Q: The target is Imm1, an immunity protein from Clostridiaceae bacterium.
Target sequence: MKKMIFDHFGGTDTCSTPEEAEKVFSCTVNGVNSFWISDGQHPVLSILVKDELAYAILFPDEGSAGIQAYADEPPEGDSTVFYINTPAEEIAICNEYVIPKPVAKQIMLEFMETQSLPDFLEWEEL
Starting binder sequence: MKFPFSSNKEWQYIVFALILTKVKKSLKRLRKGDFDDLDEINEILEDADEFLKIIDNPKQYRKLKKAVDEVKEILREKISQ

Co-folded model of the target and the binder:
């Protein structure tokens, strides 16, 4: 598995194994986090986490619009508040892109292995 | 470690994706002939126009500007009918 950099609210970690990545991915500040995962360059995978919910988007190159995951079973309601920059700075994500945290964990693990997106769910290229 | 920019690339990338998502959804609705929510679409365009003022990445700017302009063109054509 390739060494990957995880920038998040708790700091910057490097992970070379699935076990290391799972430990870092479980880190939260009051139930929230914002993970930015790369080998130091694009592609960059971003995963926002709030409790058992997540939002996942891949940026293949600098300035790209991104490729975001669709939810199979979106939560009730229009949107879910996540946090970016700091644990206090809110951003609302449309629920059609809000996925379970365990699904986001699987996306992260496959990205670490392949630096590409898994095909077990649908993706929207912006 | 603290990023040195409060307007860091992370914030800009996510906000860009969110605004572009909303603009593209608005464009899709208008192309289907759905004009029922013009107030919401105008609010989305206002947000997009404000974000365009602060984008410093040329690729992001061009992509959002193009989508915004397409929405505005359809709205102008509708008004002229």
């Amino acid at each position: 598995m390739k060494k990957m950099i995880f920038d998040h609210f708790g700091g910057t970690d490097t992970c070379s194994t699935p076990e290391e990545a799972e430990k870092v991915f479980s880190c939260t500040v009051n139930g929230v986090n914002s993970f930015w995962i790369s080998d130091g360059q694009h592609p960059v995978l971003s995963i926002l986490v709030k409790d058992e919910l997540a939002y996942a988007i891949l940026f293949p190159d600098e300035g790209s619009a991104g490729i975001q995951a669709y939810a199979d079973e979106p939560p009730e309601g229009d949107s879910t508040v996540f946090y970016i920059n700091t644990p206090a700075e809110e951003i609302a994500i449309c629920n059609e892109y809000v996925i379970p945290k365990p699904v986001a964990k699987q996306i992260m693990l496959e990205f670490m292995e392949t630096q590409s997106l898994p095909d077990f769910l649908e993706w929207e290229e912006l | 470690m603290k990023f040195p920019f409060s307007s860091n690339k992370e914030w800009q990338y996510i906000v860009f994706a969110l605004i572009l998502t909303k603009v593209k959804k608005s464009l899709k609705r208008l192309r289907k002939g759905d004009f029922d929510d013009l107030d919401e679409i105008n609010e989305i365009l206002e947000d997009a126009d404000e974000f365009l003022k602060i984008i410093d990445n040329p690729k992001q700017y061009r992509k959002l500007k193009k989508a915004v302009d397409e929405v505005k063109e359809i709205l102008r054509e509708k008004i002229s009918q």
All structures and binding effects discussed here are computational predictions, not laboratory measurements. Take L18M/L20A first, two changes in the binder's helix 1. How does the variant fare?

A: It is predicted to impair binding, so the starting design remains the incumbent. L18 packs against target I91, and M18 extends that contact to Y55 and I93. L20 packs against target L126, while A20 has no steady contact. The binder's Y13 also loses its hydrogen bond to the backbone of target G63. Alanine is probably too small to cover L126, though the two changes come together.

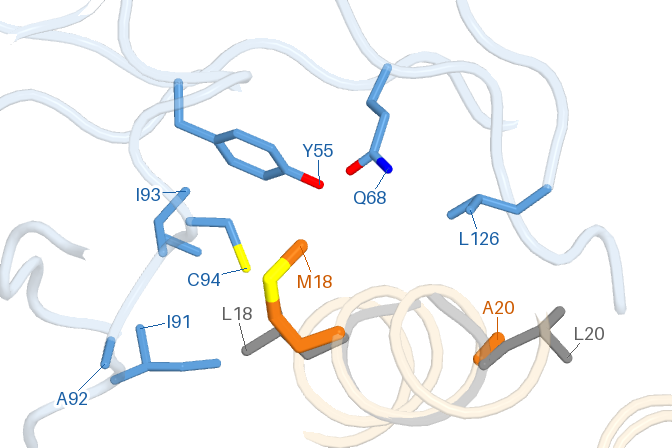
Close-up of L18M/L20A, with the old side chains gray, the new ones orange and the target's residues, including Y55, I91 and L126, blue. In every panel, a dashed line is a polar contact in that particular model; some don't hold up in repeat predictions, and the text doesn't count them.

Q: What about N8Q/E10N, near the start of helix 1?

A: The predicted effect is neutral, and the incumbent stays. Position 8 has no steady contact before or after. E10 lies against target W36 with its negative charge close to that of target D7; N10 keeps W36 and removes the like charge. Y13, however, loses its contacts with G63, which may offset that relief.

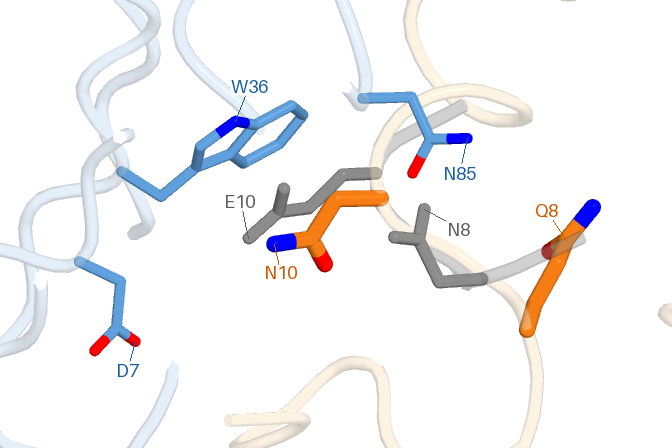
Close-up of N8Q/E10N beside target residues D7, W36 and N85.

Q: And I14F/K24R, also in helix 1?

A: This variant is expected to hurt binding badly, and it is not carried forward. I14 packs against target W36, F59, I84 and I91. F14 gives up F59 but adds L48, Y55 and I57. At position 24, both lysine and arginine make only slight contact with the target. The longer contact list doesn't explain the drop; the bulk of phenylalanine may suit this greasy patch poorly.

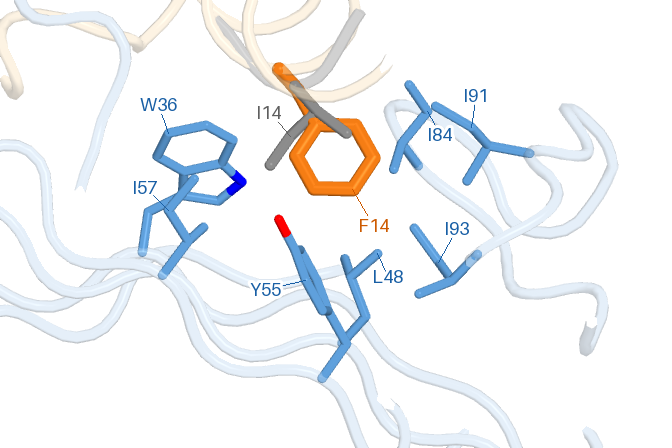
Close-up of I14F beside target residues W36, L48, Y55, I57, I84 and I91.

Q: Next is A17M/K25W, further along the same helix. What is predicted?

A: A large loss of affinity, so the incumbent is unchanged. A17 lightly touches target Y55, I57, A65 and L126, while K25 forms a salt bridge with E96 and a hydrogen bond with Y97. The variant has no reliably modelled placement, so its new contacts can't be read. Both replacements are bulkier and may not fit, but the pair doesn't show which one matters.

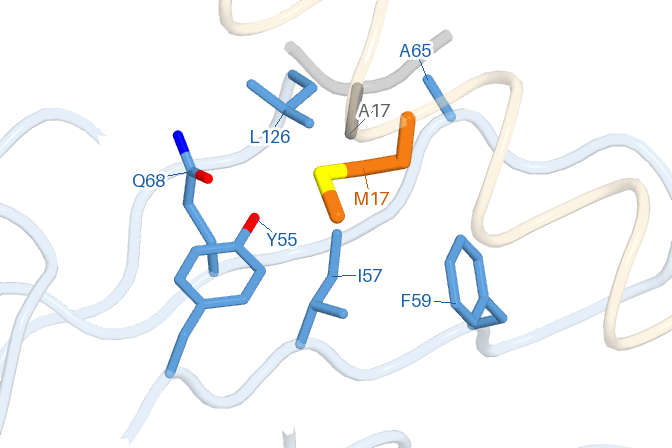
Close-up of A17M near target residues Y55, I57, A65 and L126.

Q: How does M1F/L18A compare, with one change in the opening loop and one in helix 1?

A: Predicted affinity is essentially unchanged, and the incumbent stays. Neither M1 nor F1 has a steady target contact. L18 and A18 both pack against target I91, so a small nonpolar side chain may be enough at position 18.

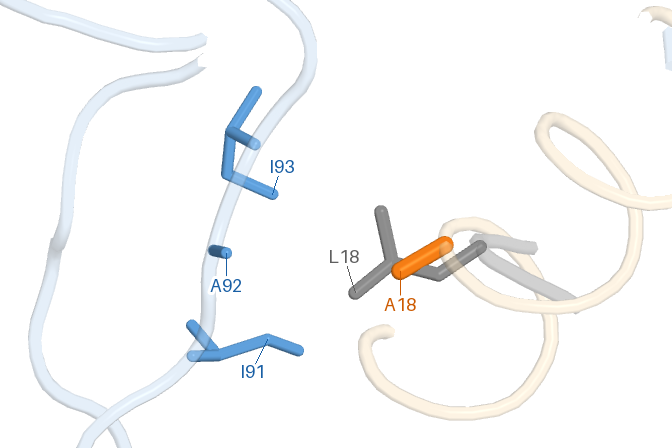
Close-up of L18A beside target residues I91, A92 and I93.

Q: Consider N8H/K63L, which pairs helix 1 with helix 3.

A: The predicted effect is negative, and the variant is dropped. K63 packs on target A65 and hydrogen-bonds to the backbone of L126; L63 only grazes G63 and A65. H8 gains a faint contact with N85, and the binder's F3 picks up D7. Contact shrinks at position 63, but with N8H alongside, the cause stays open.

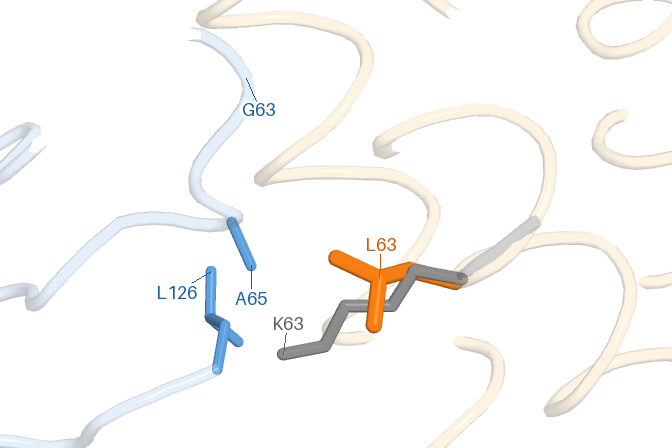
Close-up of K63L beside target residues G63, A65 and L126.

Q: What does E10R/V71A do, again one change in helix 1 and one in helix 3?

A: It is predicted to be beneficial and becomes the incumbent, carrying both changes forward. E10 sits near target D7 with a like charge; R10 forms a salt bridge with D7 and still packs on W36. Position 71 touches nothing steadily either way. M1 now reaches target I5, F3 reaches D7, and S7 hydrogen-bonds to N85 through its own backbone. Swapping repulsion for attraction at D7 is the likely reason, though V71A is not tested apart.

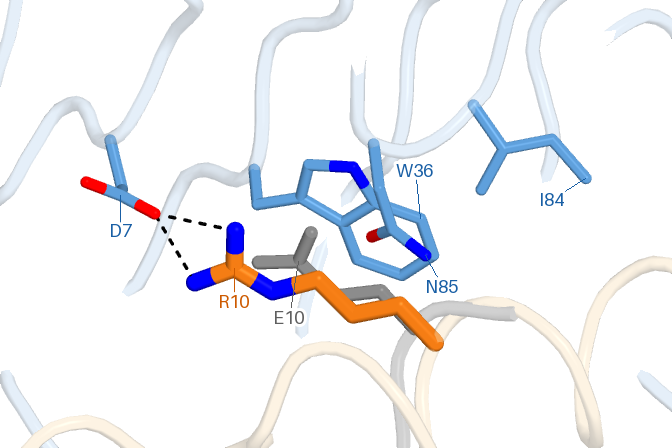
Close-up of E10R beside target residues D7, W36, I84 and N85.

Q: On this incumbent, what happens with L20G/K59L?

A: Binding is predicted to be much worse, so neither change is kept. L20 loses its packing on target L126, since G20 has no side chain to offer. In helix 3, K59's salt bridge with D61 gives way to packing of L59 on G63. Y13 shifts its hydrogen bond from the backbone of G63 to that of E62. Losing both the nonpolar contact and the charge pair could account for the drop, but their shares can't be separated.

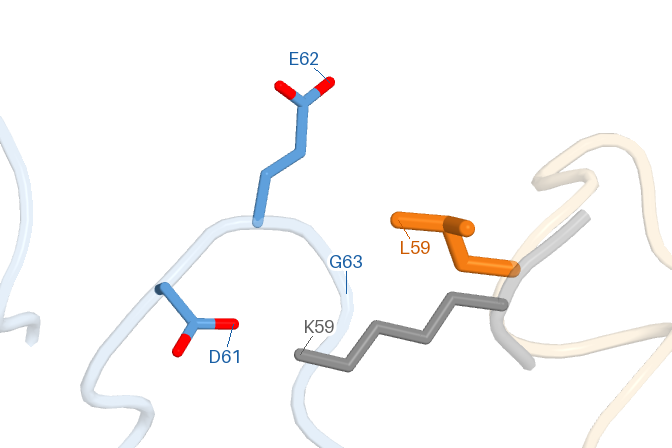
Close-up of K59L beside target residues D61, E62 and G63.

Q: And R10L/I14M in helix 1?

A: This one is predicted to impair binding, leaving the incumbent in place. L10 keeps target W36 but loses D7 and the salt bridge. M14 trades F59 for L48, Y55 and I57 while holding W36, I84 and I91. The S7 hydrogen bond to N85 also disappears. Uncharged leucine can't pair with D7, a plausible reason for the loss.

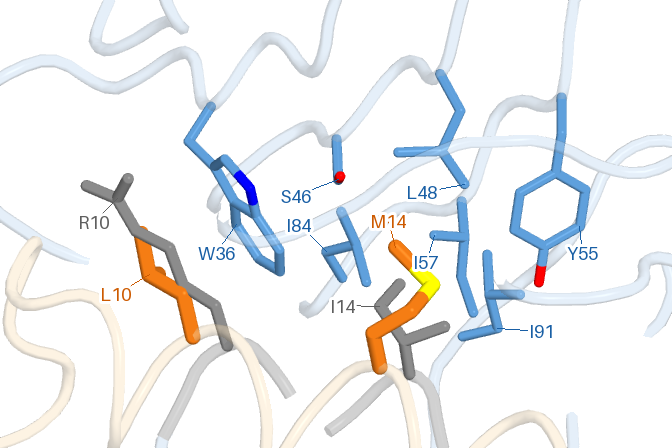
Close-up of R10L/I14M beside target residues W36, L48, Y55, I57, I84 and I91.

Q: Position 10 changes again in R10I/A17F. What is the outcome?

A: It is strongly deleterious by prediction, and the incumbent holds. R10 has its salt bridge with target D7 to lose, and A17 sits lightly against Y55, I57, A65 and L126. No trustworthy pose emerges for the variant. R10L kept a confident pose, so the bulk of F17 is the likelier source of trouble, though this remains an inference.

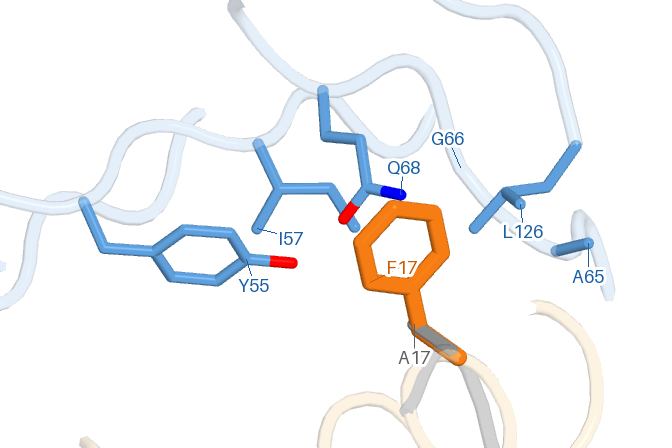
Close-up of A17F, laid onto the earlier design's pose, near target residues Y55, I57, A65 and L126.

Q: What of L20A/K25R?

A: Predicted affinity decreases sharply, and the variant is set aside. A20 loses L20's contact with target L126. R25 keeps the salt bridge with E96 but no longer packs on Y97. K24 gains a salt bridge with E124, while M1 loses I5 and I14 loses F59. The small alanine again leaves L126 without its nonpolar partner, which probably contributes.

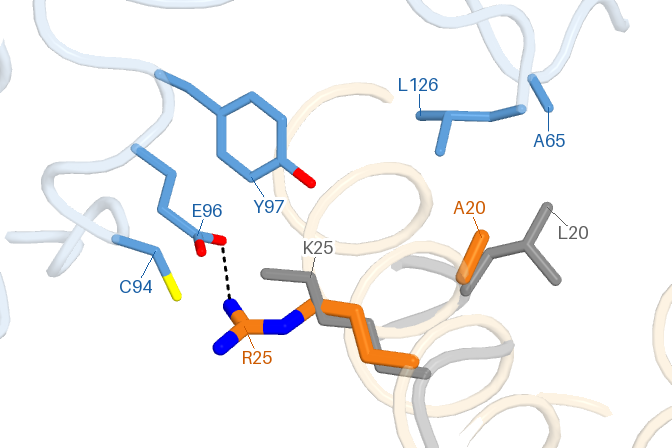
Close-up of L20A/K25R beside target residues E96, Y97 and L126.

Q: How about R10Y/I14V?

A: Binding is expected to weaken, so the incumbent remains. Y10 still packs on target W36 but gives up D7 and its salt bridge. V14 keeps W36, F59 and I84 and loses I91. W11 gains contact with N85, while S7 loses its hydrogen bond to that same residue. As with leucine, a neutral side chain at position 10 can't replace arginine's charge, a likely part of the loss.

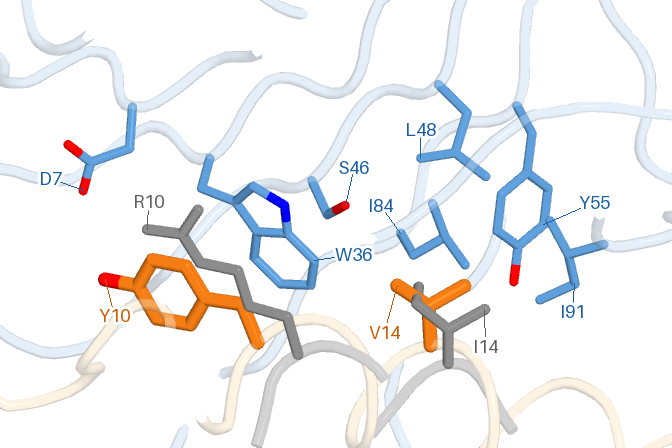
Close-up of R10Y/I14V beside target residues D7, W36, I84 and I91.

Q: Then F5Y/A17W, joining the opening loop to helix 1?

A: The predicted effect is strongly negative, and neither change is retained. F5 packs on target W36, H42, V44 and F59, and A17 has only light contacts. The variant's pose is too uncertain to read. Tryptophan may be too large for position 17; what F5Y does alone is unknown.

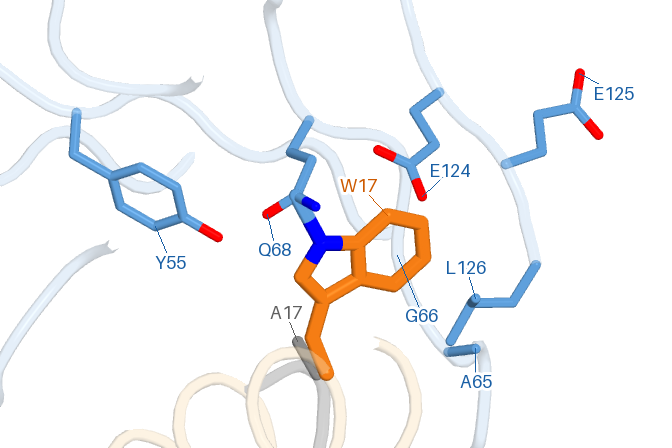
Close-up of A17W near target residues Y55, A65, Q68 and L126.

Q: What is predicted for M1E/K63M?

A: It is about neutral, so the incumbent stays. E1 loses M1's contacts with target I5 and G40. M63 packs on A65 but lacks K63's hydrogen bond to the backbone of L126. Elsewhere, F3 exchanges D7 for Q41, K25 hydrogen-bonds to Y97, and N57 does so to E62. These gains may balance the losses.

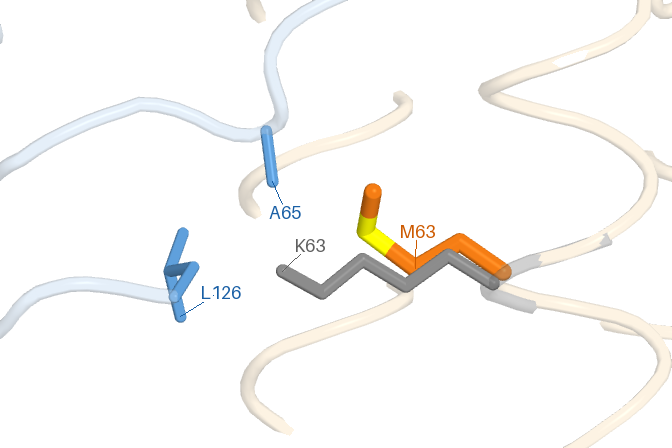
Close-up of K63M beside target residues A65 and L126.

Q: And I14M/K25E?

A: No clear change in binding is predicted, and the incumbent is kept. M14 holds target W36 and I84, loses F59 and I91, and adds L48, Y55 and I57. E25 replaces a salt bridge to E96 with a like charge nearby. That ought to cost something, so the contacts don't explain the neutral result.

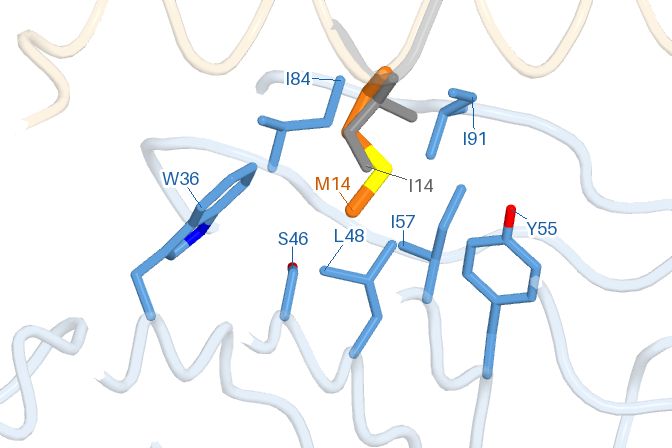
Close-up of I14M beside target residues W36, L48, Y55, I57, I84 and I91.

Q: How does K25L/K59Y do?

A: It is predicted to be deleterious and goes no further. L25 only skims target E96 and Y97, losing the salt bridge. Y59 packs on G63 but gives up K59's salt bridge with D61. Y13 and Q60 lose their packing on G63. Losing positive charge beside an acidic stretch of target is a reasonable explanation, shared between two positions.

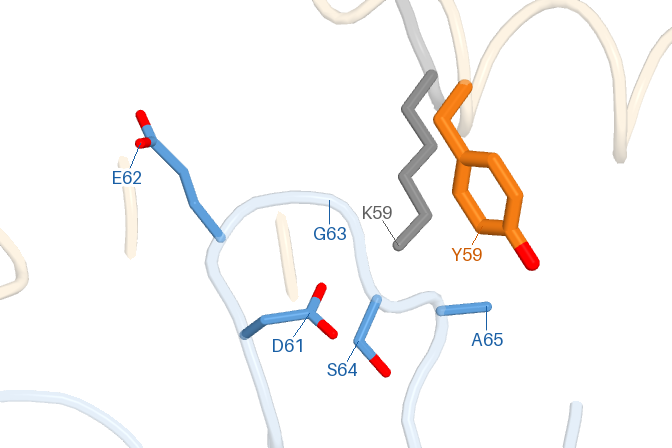
Close-up of K59Y beside target residues D61, E62, G63 and A65.

Q: What about F16Y/K25R?

A: The variant is predicted to be neutral, and the incumbent stands. Y16 packs on target A65 just as F16 does. R25 retains the salt bridge with E96 and exchanges packing on Y97 for a hydrogen bond. F3 loses D7. Both replacements are close in character to the originals, which fits the small effect.

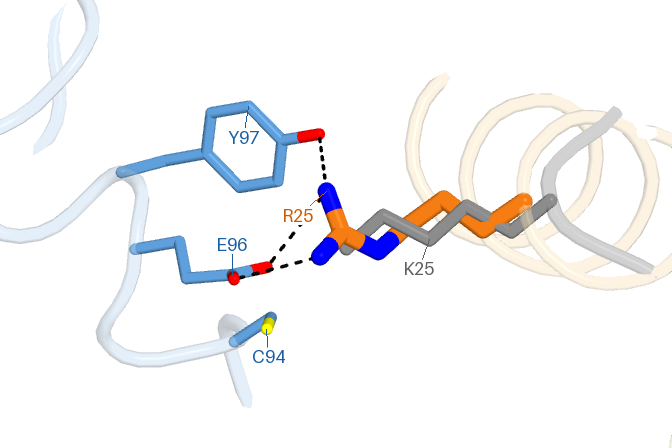
Close-up of K25R beside target residues C94, E96 and Y97.

Q: And F16H/K22M?

A: Here binding is predicted to improve, so both changes carry forward into a new incumbent. H16 packs on target A65, as F16 did, and position 22 has no steady contact either way. K59 gains packing on G63. These contacts don't really explain the benefit, and neither change can claim it alone.

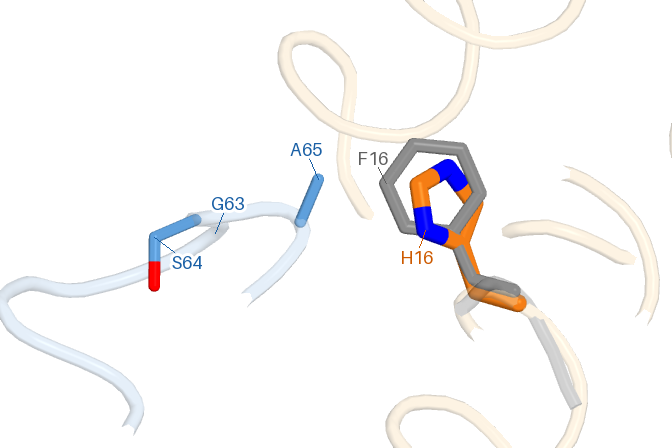
Close-up of F16H beside target residues G63, S64 and A65.

Q: What does Y13S/D37K do to that incumbent?

A: Its predicted effect is neutral, so it isn't adopted. S13 keeps contact with target F59 but loses Y13's packing on G63 and the hydrogen bond to that residue's backbone. D37, in a loop, touches nothing steadily, and nor does K37. F5 loses H42. The contacts alone would suggest a cost that the prediction doesn't show.

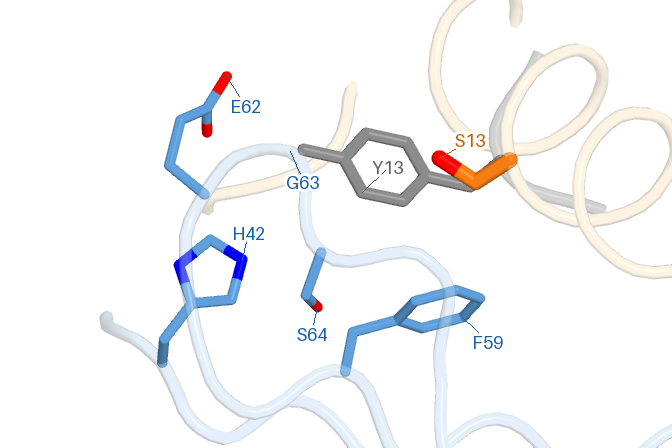
Close-up of Y13S beside target residues H42, F59, E62 and G63.

Q: Which design is best overall?

A: The one carrying E10R, V71A, F16H and K22M, which is predicted to bind better than the start.
Final binder sequence: MKFPFSSNKRWQYIVHALILTMVKKSLKRLRKGDFDDLDEINEILEDADEFLKIIDNPKQYRKLKKAVDEAKEILREKISQ

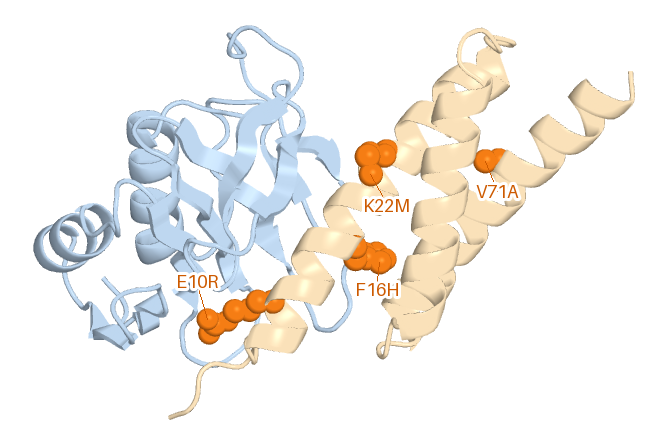
The whole final complex, with the target pale blue, the binder pale orange and the side chains that differ from the start shown as orange spheres.

Q: What, then, does this target want from a binder?

A: The predictions favor a positive charge at position 10, where arginine can pair with target D7 while lying on W36. Leucine, isoleucine and tyrosine there all came in losing pairs. Position 20 favors leucine against L126; every cut to alanine or glycine accompanied a loss. Position 14 favors a nonpolar side chain of moderate size: methionine was tolerated in one pair, while phenylalanine came with a large loss.

Position 17 is best kept small, since methionine, phenylalanine and tryptophan all coincided with large losses and no dependable pose. K59, facing D61, looks worth keeping, though both replacements had partners. In the opening loop, F3 and F5 supply broad nonpolar contact, but their importance is barely tested.

Other positions look more forgiving. Position 18 accepts alanine, 13 accepts serine, and 63 accepts methionine, each in a neutral pair. Position 25 even accepts glutamate in one, so its salt bridge with E96 seems less decisive than it looks. Histidine at 16 belongs to a favorable pair, for reasons the contacts leave open. The main things to avoid are negative charge near D7, bulk at 17 and a stripped-down side chain at 20.